The target is a bacterial GIY-YIG nuclease family protein: MYYVYILQSKKNQSLYIGYTTDIEKRLTEHNSGKSQATRPFRPYELIYYEAFVNMKDAKSREEYLKSGWGRRTINKMLKNYFL

The starting binder is a nanobody, numbered sequentially along its chain: DVQLVESGGGLVQAGGSLRVSCAASGRTSDIVGTGWFRQAPGKEREFVAAIIRRGGITYYADSVKGRFTISRDSAKNTVYLQMNSLKPEDTAVYYCAAIVDVVTLDAYDSDSYDYWGQGTQVTVSS

Predicted starting complex, target first:
């Protein structure tokens, strides 16, 4: 399975969108400081993920969620979580 | 559209207390966080405090920790900043701001705040 996921920082509430084949391992890597992009705002928690059988579909979904249209999708699909 | 109106500013002596209020109207159900920023003459606007709707999590600038308390009254769509042990350095225009876009959410970053009030003056005399 190929995963696209969203993390939320406990330090400043910011979101991070990523791709992985192993969510638990990747979350541990982020929270241990192995990623420069997420290091300053640790710790993070997982708030959303999607699973794909095909890797290209997962990568396309990651790119979409990082785009302006994907931003609208995130605001809609997680609206109740943030309220 | 969200409208924010600050009130409660004024003149207070050092060591005193003041509570400022931020009343929200319009699409208030879209607000995911509310913050206070302040700007003294000749200085850049700086973060003071924020409250996140989910879980009521609060953030404070180091300069105000232990003295200021942010709180939210959801029934009134109003956020308060209780300012105790005021110092002359706290003199500024205090601005209320609201976050509605979760993707750009960063409680400390003024660029994350989508709507802003007109400000209320707080003056602390020595």
């Amino acid at each position: 399975m190929y995963y696209v996921y969203i993390l939320q920082s406990k330090k400043n509430q910011s979101l991070y969108i990523g791709y992985t084949t192993d969510i638990e391992k990747r979350l541990t890597e982020h929270n241990s400081g192995k990623s420069q992009a997420t290091r300053p705002f640790r710790p993070y928690e997982l708030i959303y993920y999607e699973a794909f059988v095909n890797m290209k579909d997962a990568k396309s979904r990651e790119e979409y969620l990082k785009s302006g249209w994907g931003r609208r999708t995130i605001n809609k699909m997680l609206k109740n979580y943030f309220l | 559209d969200v409208q924010l109106v600050e009130s409660g500013g004024g003149l207070v002596q050092a060591g005193g207390s003041l509570r400022v209020s931020c009343a929200a109207s319009g699409r208030t159900s879209d607000i995911v966080g509310t913050g206070w920023f302040r700007q003294a003459p000749g200085k850049e606007r700086e973060f003071v405090a924020a409250i996140i709707r989910r879980g009521g999590i609060t953030y404070y600038a180091d300069s105000v920790k232990g003295r200021f308390t942010i709180s939210r009254d959801s029934a009134k769509n109003t956020v308060y900043l209780q300012m105790n042990s005021l110092k002359p350095e706290d003199t500024a225009v205090y601005y209320c701001a609201a976050i509605v876009d979760v993707v750009t959410l960063d409680a400390y970053d003024s660029d994350s705040y989508d709507y802003w009030g007109q400000g209320t003056q707080v003056t602390v005399s020595s």

The site joins two parts of the target: a strand and loop spanning Q8 to L15, and a stretch from helical R71 to terminal L83. The binder's CDR1 meets the terminus, while CDR2 and CDR3 each reach both parts. All structures and effects come from computational prediction rather than measurement. Each mutant is compared with the reference, the best design so far.

The first mutant combines R53K, Y59G and T104S. In CDR2, R53 rests against target L83, while Y59 lies along target K11, N12 and Q13, hydrogen bonding to Q13 and the K10 backbone. T104 in CDR3 grazes target R71. Carrying these mutations, the modelled complex appears far less stable than the reference. No reliable binding mode emerges; losing the tyrosine ring is one plausible cause.

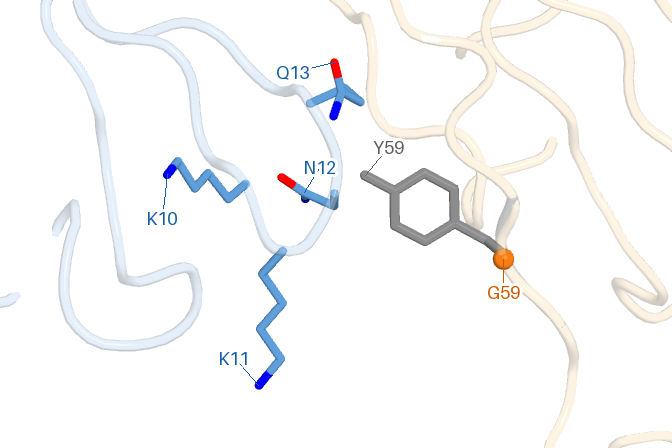
Y59G overlaid on the reference pose beside target K10 to Q13, with the old side chain gray, the new residue orange and the target blue. Dashes in these pictures mark polar contacts in a single prediction; the text goes by what most predictions agree on, which may be fewer bonds.

Next come R53Y, R54V and V103M. R53 contacts target L83, R54 lies against target Y81 and F82 and hydrogen bonds to Y81, and V103 meets target R71 and I74. This binder is predicted to bind much less tightly, and its placement is uncertain. Valine cannot reproduce arginine's side-chain hydrogen bonds, though any of the mutations could contribute.

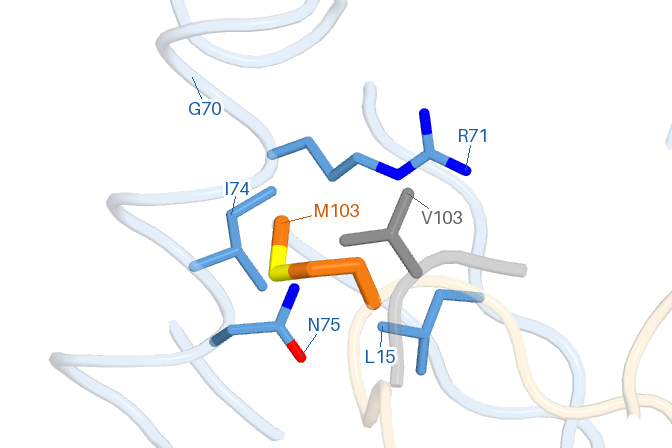
V103M overlaid on the reference pose near target R71, I74 and N75.

S29T, R53N and Y59F alter a CDR1 serine that brushes target L83, the arginine against L83, and the tyrosine along the target loop. With these applied, predicted binding is greatly reduced, leaving no dependable structure. Phenylalanine keeps the ring without its hydroxyl, but that loss cannot be separated from the other changes.

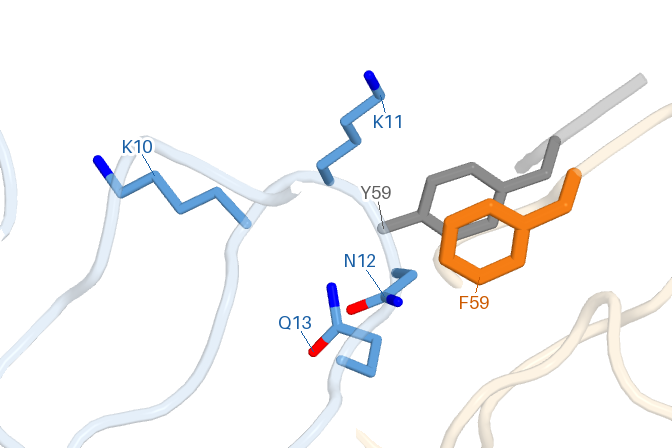
Y59F beside target K10, K11, N12 and Q13.

D30F, R54K and D106P replace an aspartate without steady target contact, the arginine bonded to target Y81, and an aspartate hydrogen bonded to target N12. The modelled complex appears far less stable, and its geometry is unresolved. Lysine may not match arginine's hydrogen bonding, and proline may distort CDR3.

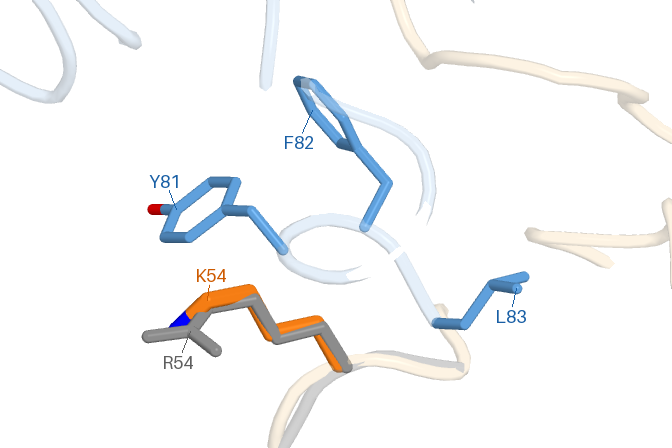
R54K overlaid on the reference pose near target Y81, F82 and L83.

Y59S, D101L and Y108E again change the tyrosine along the target loop, together with D101, which forms a salt bridge with target R71 and a hydrogen bond to N75, and Y108, which lies against target N12. Following these mutations, the binder is expected to bind much less tightly. It cannot be placed reliably, perhaps because the loop loses its aromatic partners.

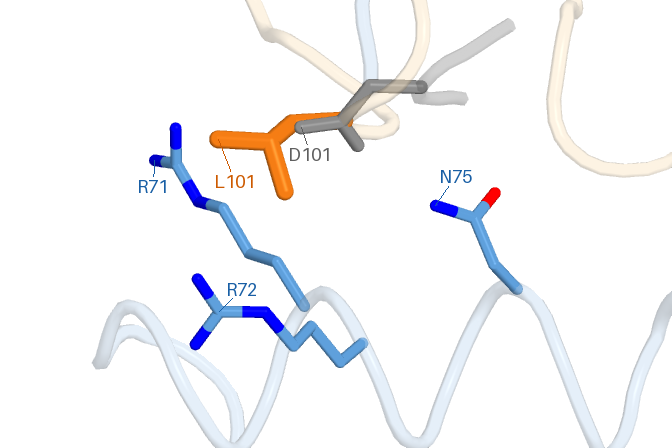
D101L near target R71, R72 and N75.

I52F changes only the CDR2 isoleucine that rests on target Q13. With it applied, predicted binding is enhanced, and this mutant becomes the reference. F52 still meets Q13, and binder A107 now nestles against target N12, although the D101 salt bridge and the contact of L105 with target F82 disappear. A flat ring probably covers the glutamine better than a branched chain.

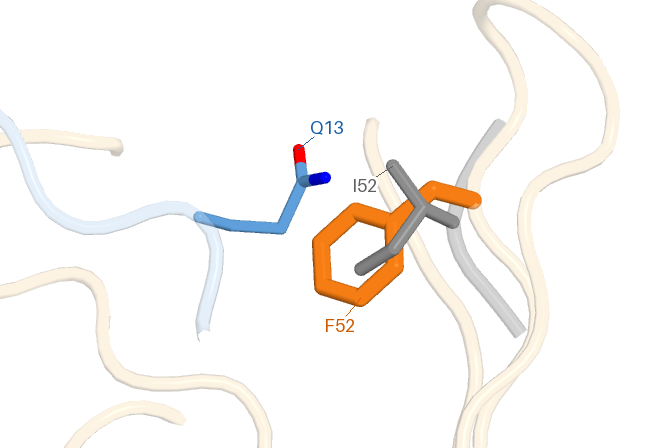
I52F beside target Q13.

R54K, Y59S and Y108F alter the binder's contacts with target Y81, K10 to Q13, and N12, respectively. Carrying them, the modelled complex appears far less stable and has no trustworthy arrangement. R54K and Y59S have each appeared in an earlier weakened mutant, but neither is isolated.

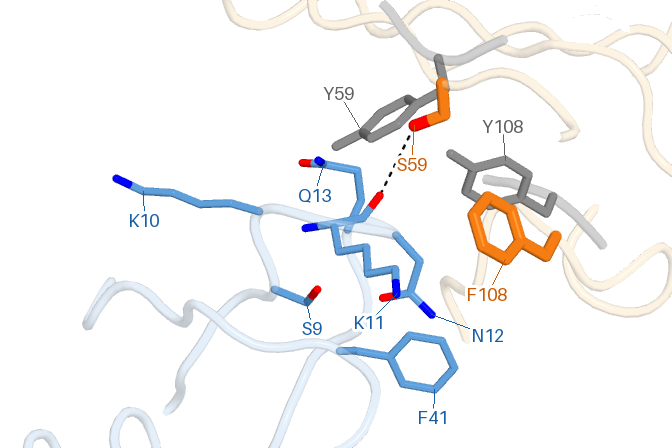
Y59S and Y108F around target K10 to Q13.

V32I, D106N and D109S change a CDR1 valine against target F82, an aspartate against target N12, and an aspartate without steady contact. This binder is predicted to bind more tightly and becomes the reference. I32 and N106 keep the same partners, and S109 stays clear. Binder V102 gains a backbone hydrogen bond to target R71 and contact with I74, and L105 reaches target L15, while D101 releases N75. Fuller hydrophobic packing or reduced negative charge could be responsible.

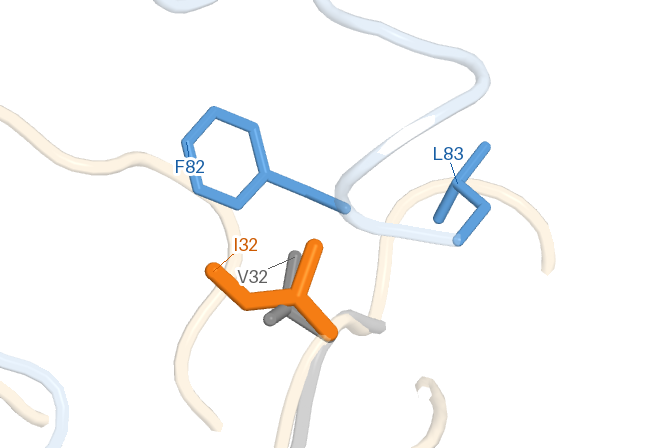
V32I near target F82 and L83.

F52Y adds a hydroxyl to the ring lying on target Q13. With it applied, predicted binding is greatly reduced. Y52 still meets Q13, but the backbone bond from V102 to target R71 is lost. The hydroxyl may be poorly accommodated and shift the binder, although the local contacts do not explain so large an effect.

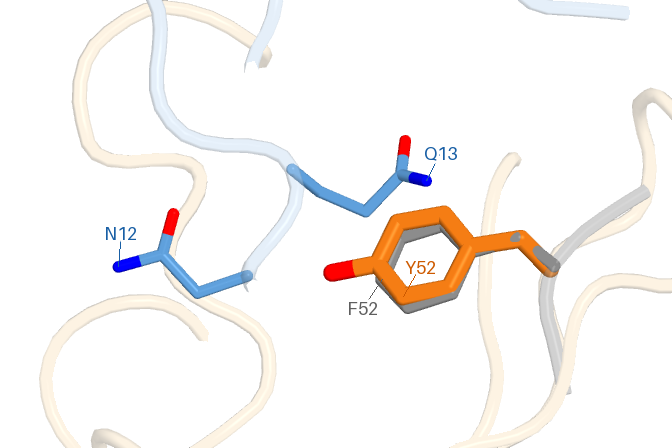
F52Y near target N12 and Q13.

D30K and I57L change residues that only skim target L83 and Q13, respectively, while L105K replaces a leucine seated against target Q13 and L15. The modelled complex appears far less stable. K30 and L57 remain marginal, and K105 merely brushes target S14. D101 regains target N75, but Y59 loses target N12 and V102 its bond to R71. A charged side chain probably suits the surface at L15 poorly, though L105K is not tested alone.

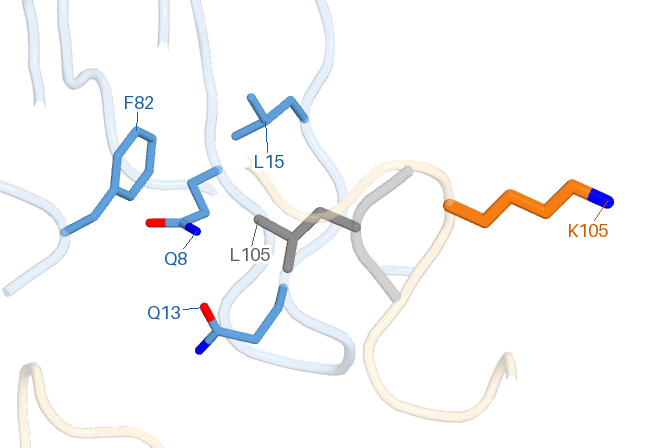
L105K near target Q8, Q13, L15 and F82.

I32P replaces the isoleucine against target F82. Following this mutation, the binder is expected to bind less tightly. P32 touches both F82 and L83, and D101 recovers its salt bridge to target R71 and its bond to N75. However, V102 loses target L15, I74 and its bond to R71. Proline may reshape CDR1 and displace CDR3, trading close packing for less valuable polar contacts.

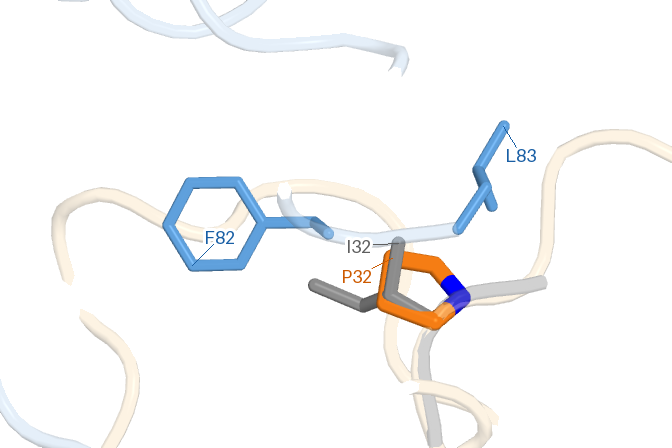
I32P beside target F82 and L83.

V103G, A107V and Y108V all lie in CDR3. V103 grazes target R71 and R72, while A107 and Y108 rest on target N12, with A107 also bonding backbone to backbone. With these applied, predicted binding is greatly reduced. G103 gains a backbone bond to R71 and V107 preserves the alanine's contacts, but V108 leaves the target. Y59 also loses N12, V102 its R71 bond, and L105 its contact with target L15. The smaller side chains at 103 and 108 may leave the loop poorly supported.

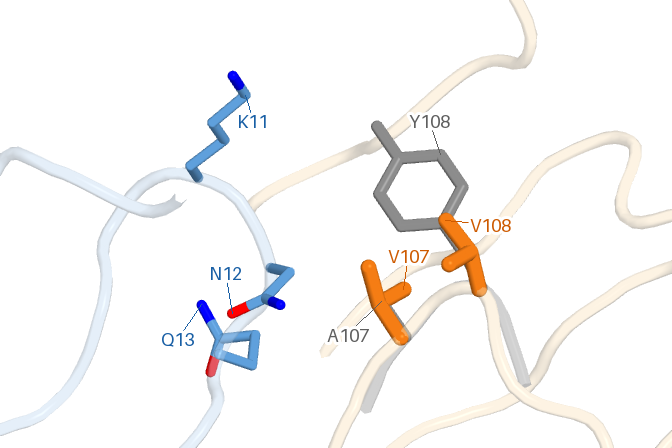
A107V and Y108V near target K11, N12 and Q13.

D30L changes an aspartate in faint contact with target L83. Carrying it, the modelled complex appears about as stable as the reference, which is retained. L30 is equally peripheral, so its hydrophobic surface probably finds little to bury.

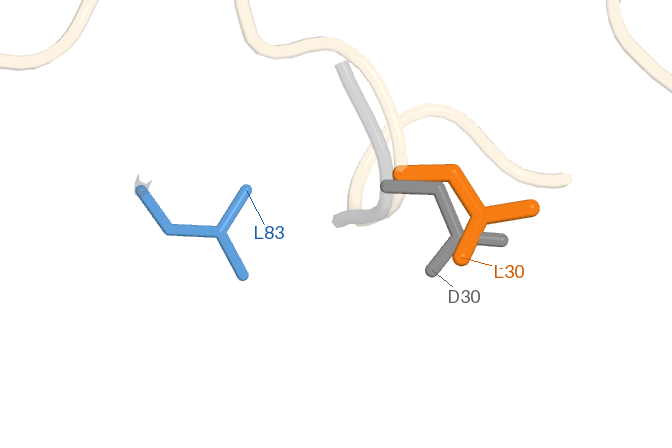
D30L near target L83.

F52I restores the original residue in place of the ring on target Q13. This binder is predicted to bind less tightly. I52 keeps the contact, but V102 loses its bond to target R71. The reversal supports a preference for phenylalanine, which outperforms both isoleucine and tyrosine here.

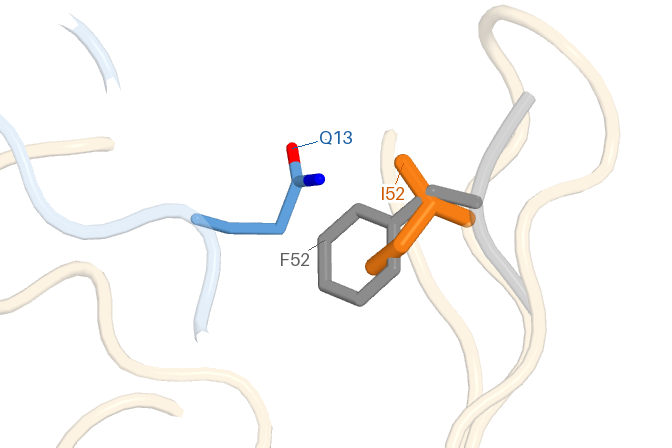
F52I beside target Q13.

R53K, A107E and Y108G replace the arginine against target L83 and the pair resting on target N12. With these applied, predicted binding falls steeply, and no convincing complex forms. Glutamate may crowd N12 while glycine strips away its aromatic neighbour, but R53K could also matter.

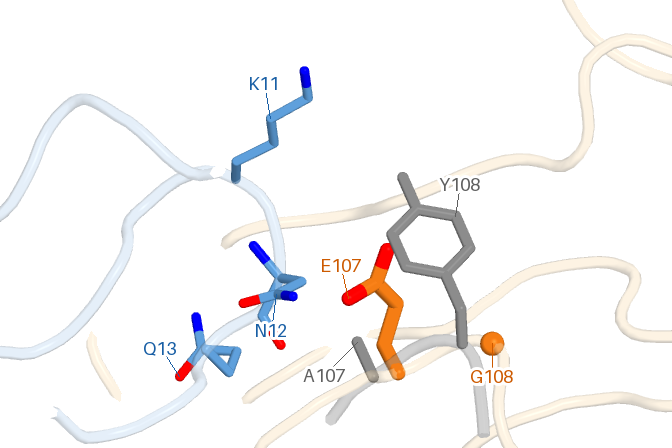
A107E and Y108G overlaid on the reference pose near target K11 to Q13.

I31V, V103I and D114N alter an isoleucine skimming target L83, a valine skimming target R71 and R72, and an aspartate without steady contact. The modelled complex appears more stable, and this mutant becomes the reference. I103 settles against both arginines and forms a backbone bond to R71, while I32 gains target L83. V31 and N114 remain peripheral. Since glycine at 103 also made that bond, added packing is the likelier benefit, although the mutations share the credit.

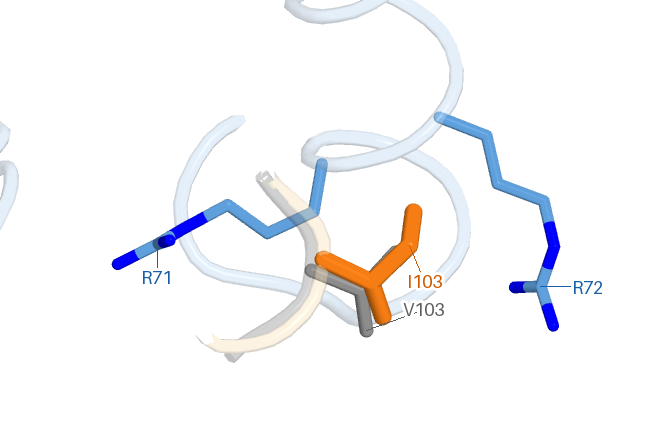
V103I beside target R71 and R72.

F52Y, R54M and D101P change the ring on target Q13, the arginine bonded to target Y81, and an aspartate now only brushing target N75. This binder is expected to bind much less tightly, with no well-defined orientation. F52Y was already costly alone, and the other mutations may add to the damage.

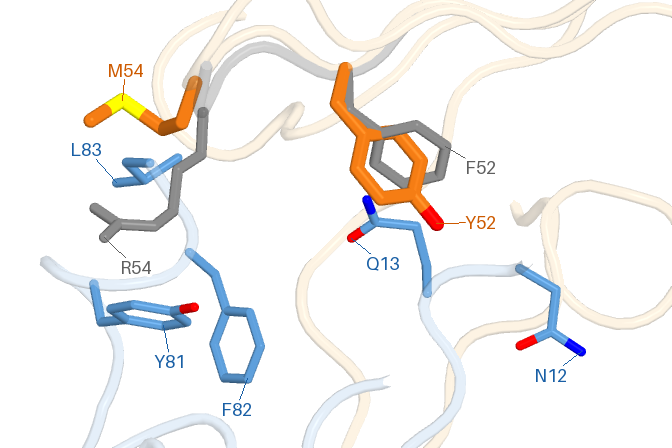
R54M and F52Y overlaid on the reference pose near target Q13, Y81 and F82.

The best design carries I31V, V32I, I52F, V103I, D106N, D109S and D114N. It has a confidently modelled interface and is predicted to bind far better than the starting nanobody: DVQLVESGGGLVQAGGSLRVSCAASGRTSDVIGTGWFRQAPGKEREFVAAIFRRGGITYYADSVKGRFTISRDSAKNTVYLQMNSLKPEDTAVYYCAAIVDVITLNAYSSDSYNYWGQGTQVTVSS

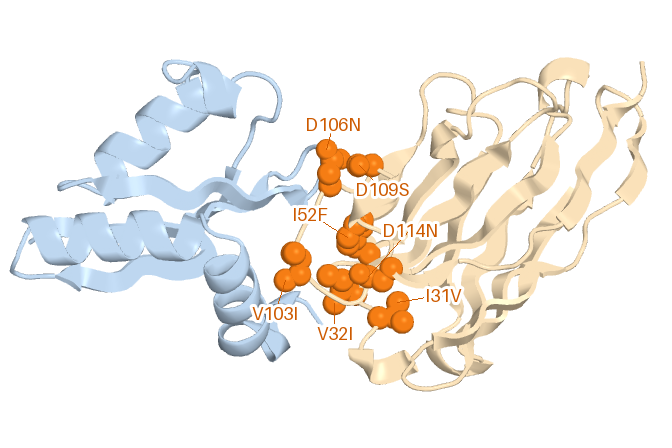
The final complex, with the target pale blue, the binder pale orange and the changed side chains as orange spheres.

The predictions favor a binder that covers both parts of this site. Target Q13 is best served by phenylalanine at binder position 52, the most clearly isolated preference. Y59 lines target K10 to Q13, while N106, A107 and Y108 surround target N12. Aliphatic side chains suit the rest: I32 against target F82 and L83, V102 against L15, N75 and F82, I103 against R71 and R72, and L105 against Q13 and L15. Binder R53 and R54 hold target L83 and Y81.

The predictions also favor preserving the backbone bond from V102 to target R71, whose loss repeatedly accompanies weaker mutants, over recovering the D101 salt bridge. They argue against tyrosine at 52 and proline at 32, and show no gain from leucine at 30. Replacing R53, R54, Y59, L105 or Y108 looks risky, although that evidence comes only from combined mutations.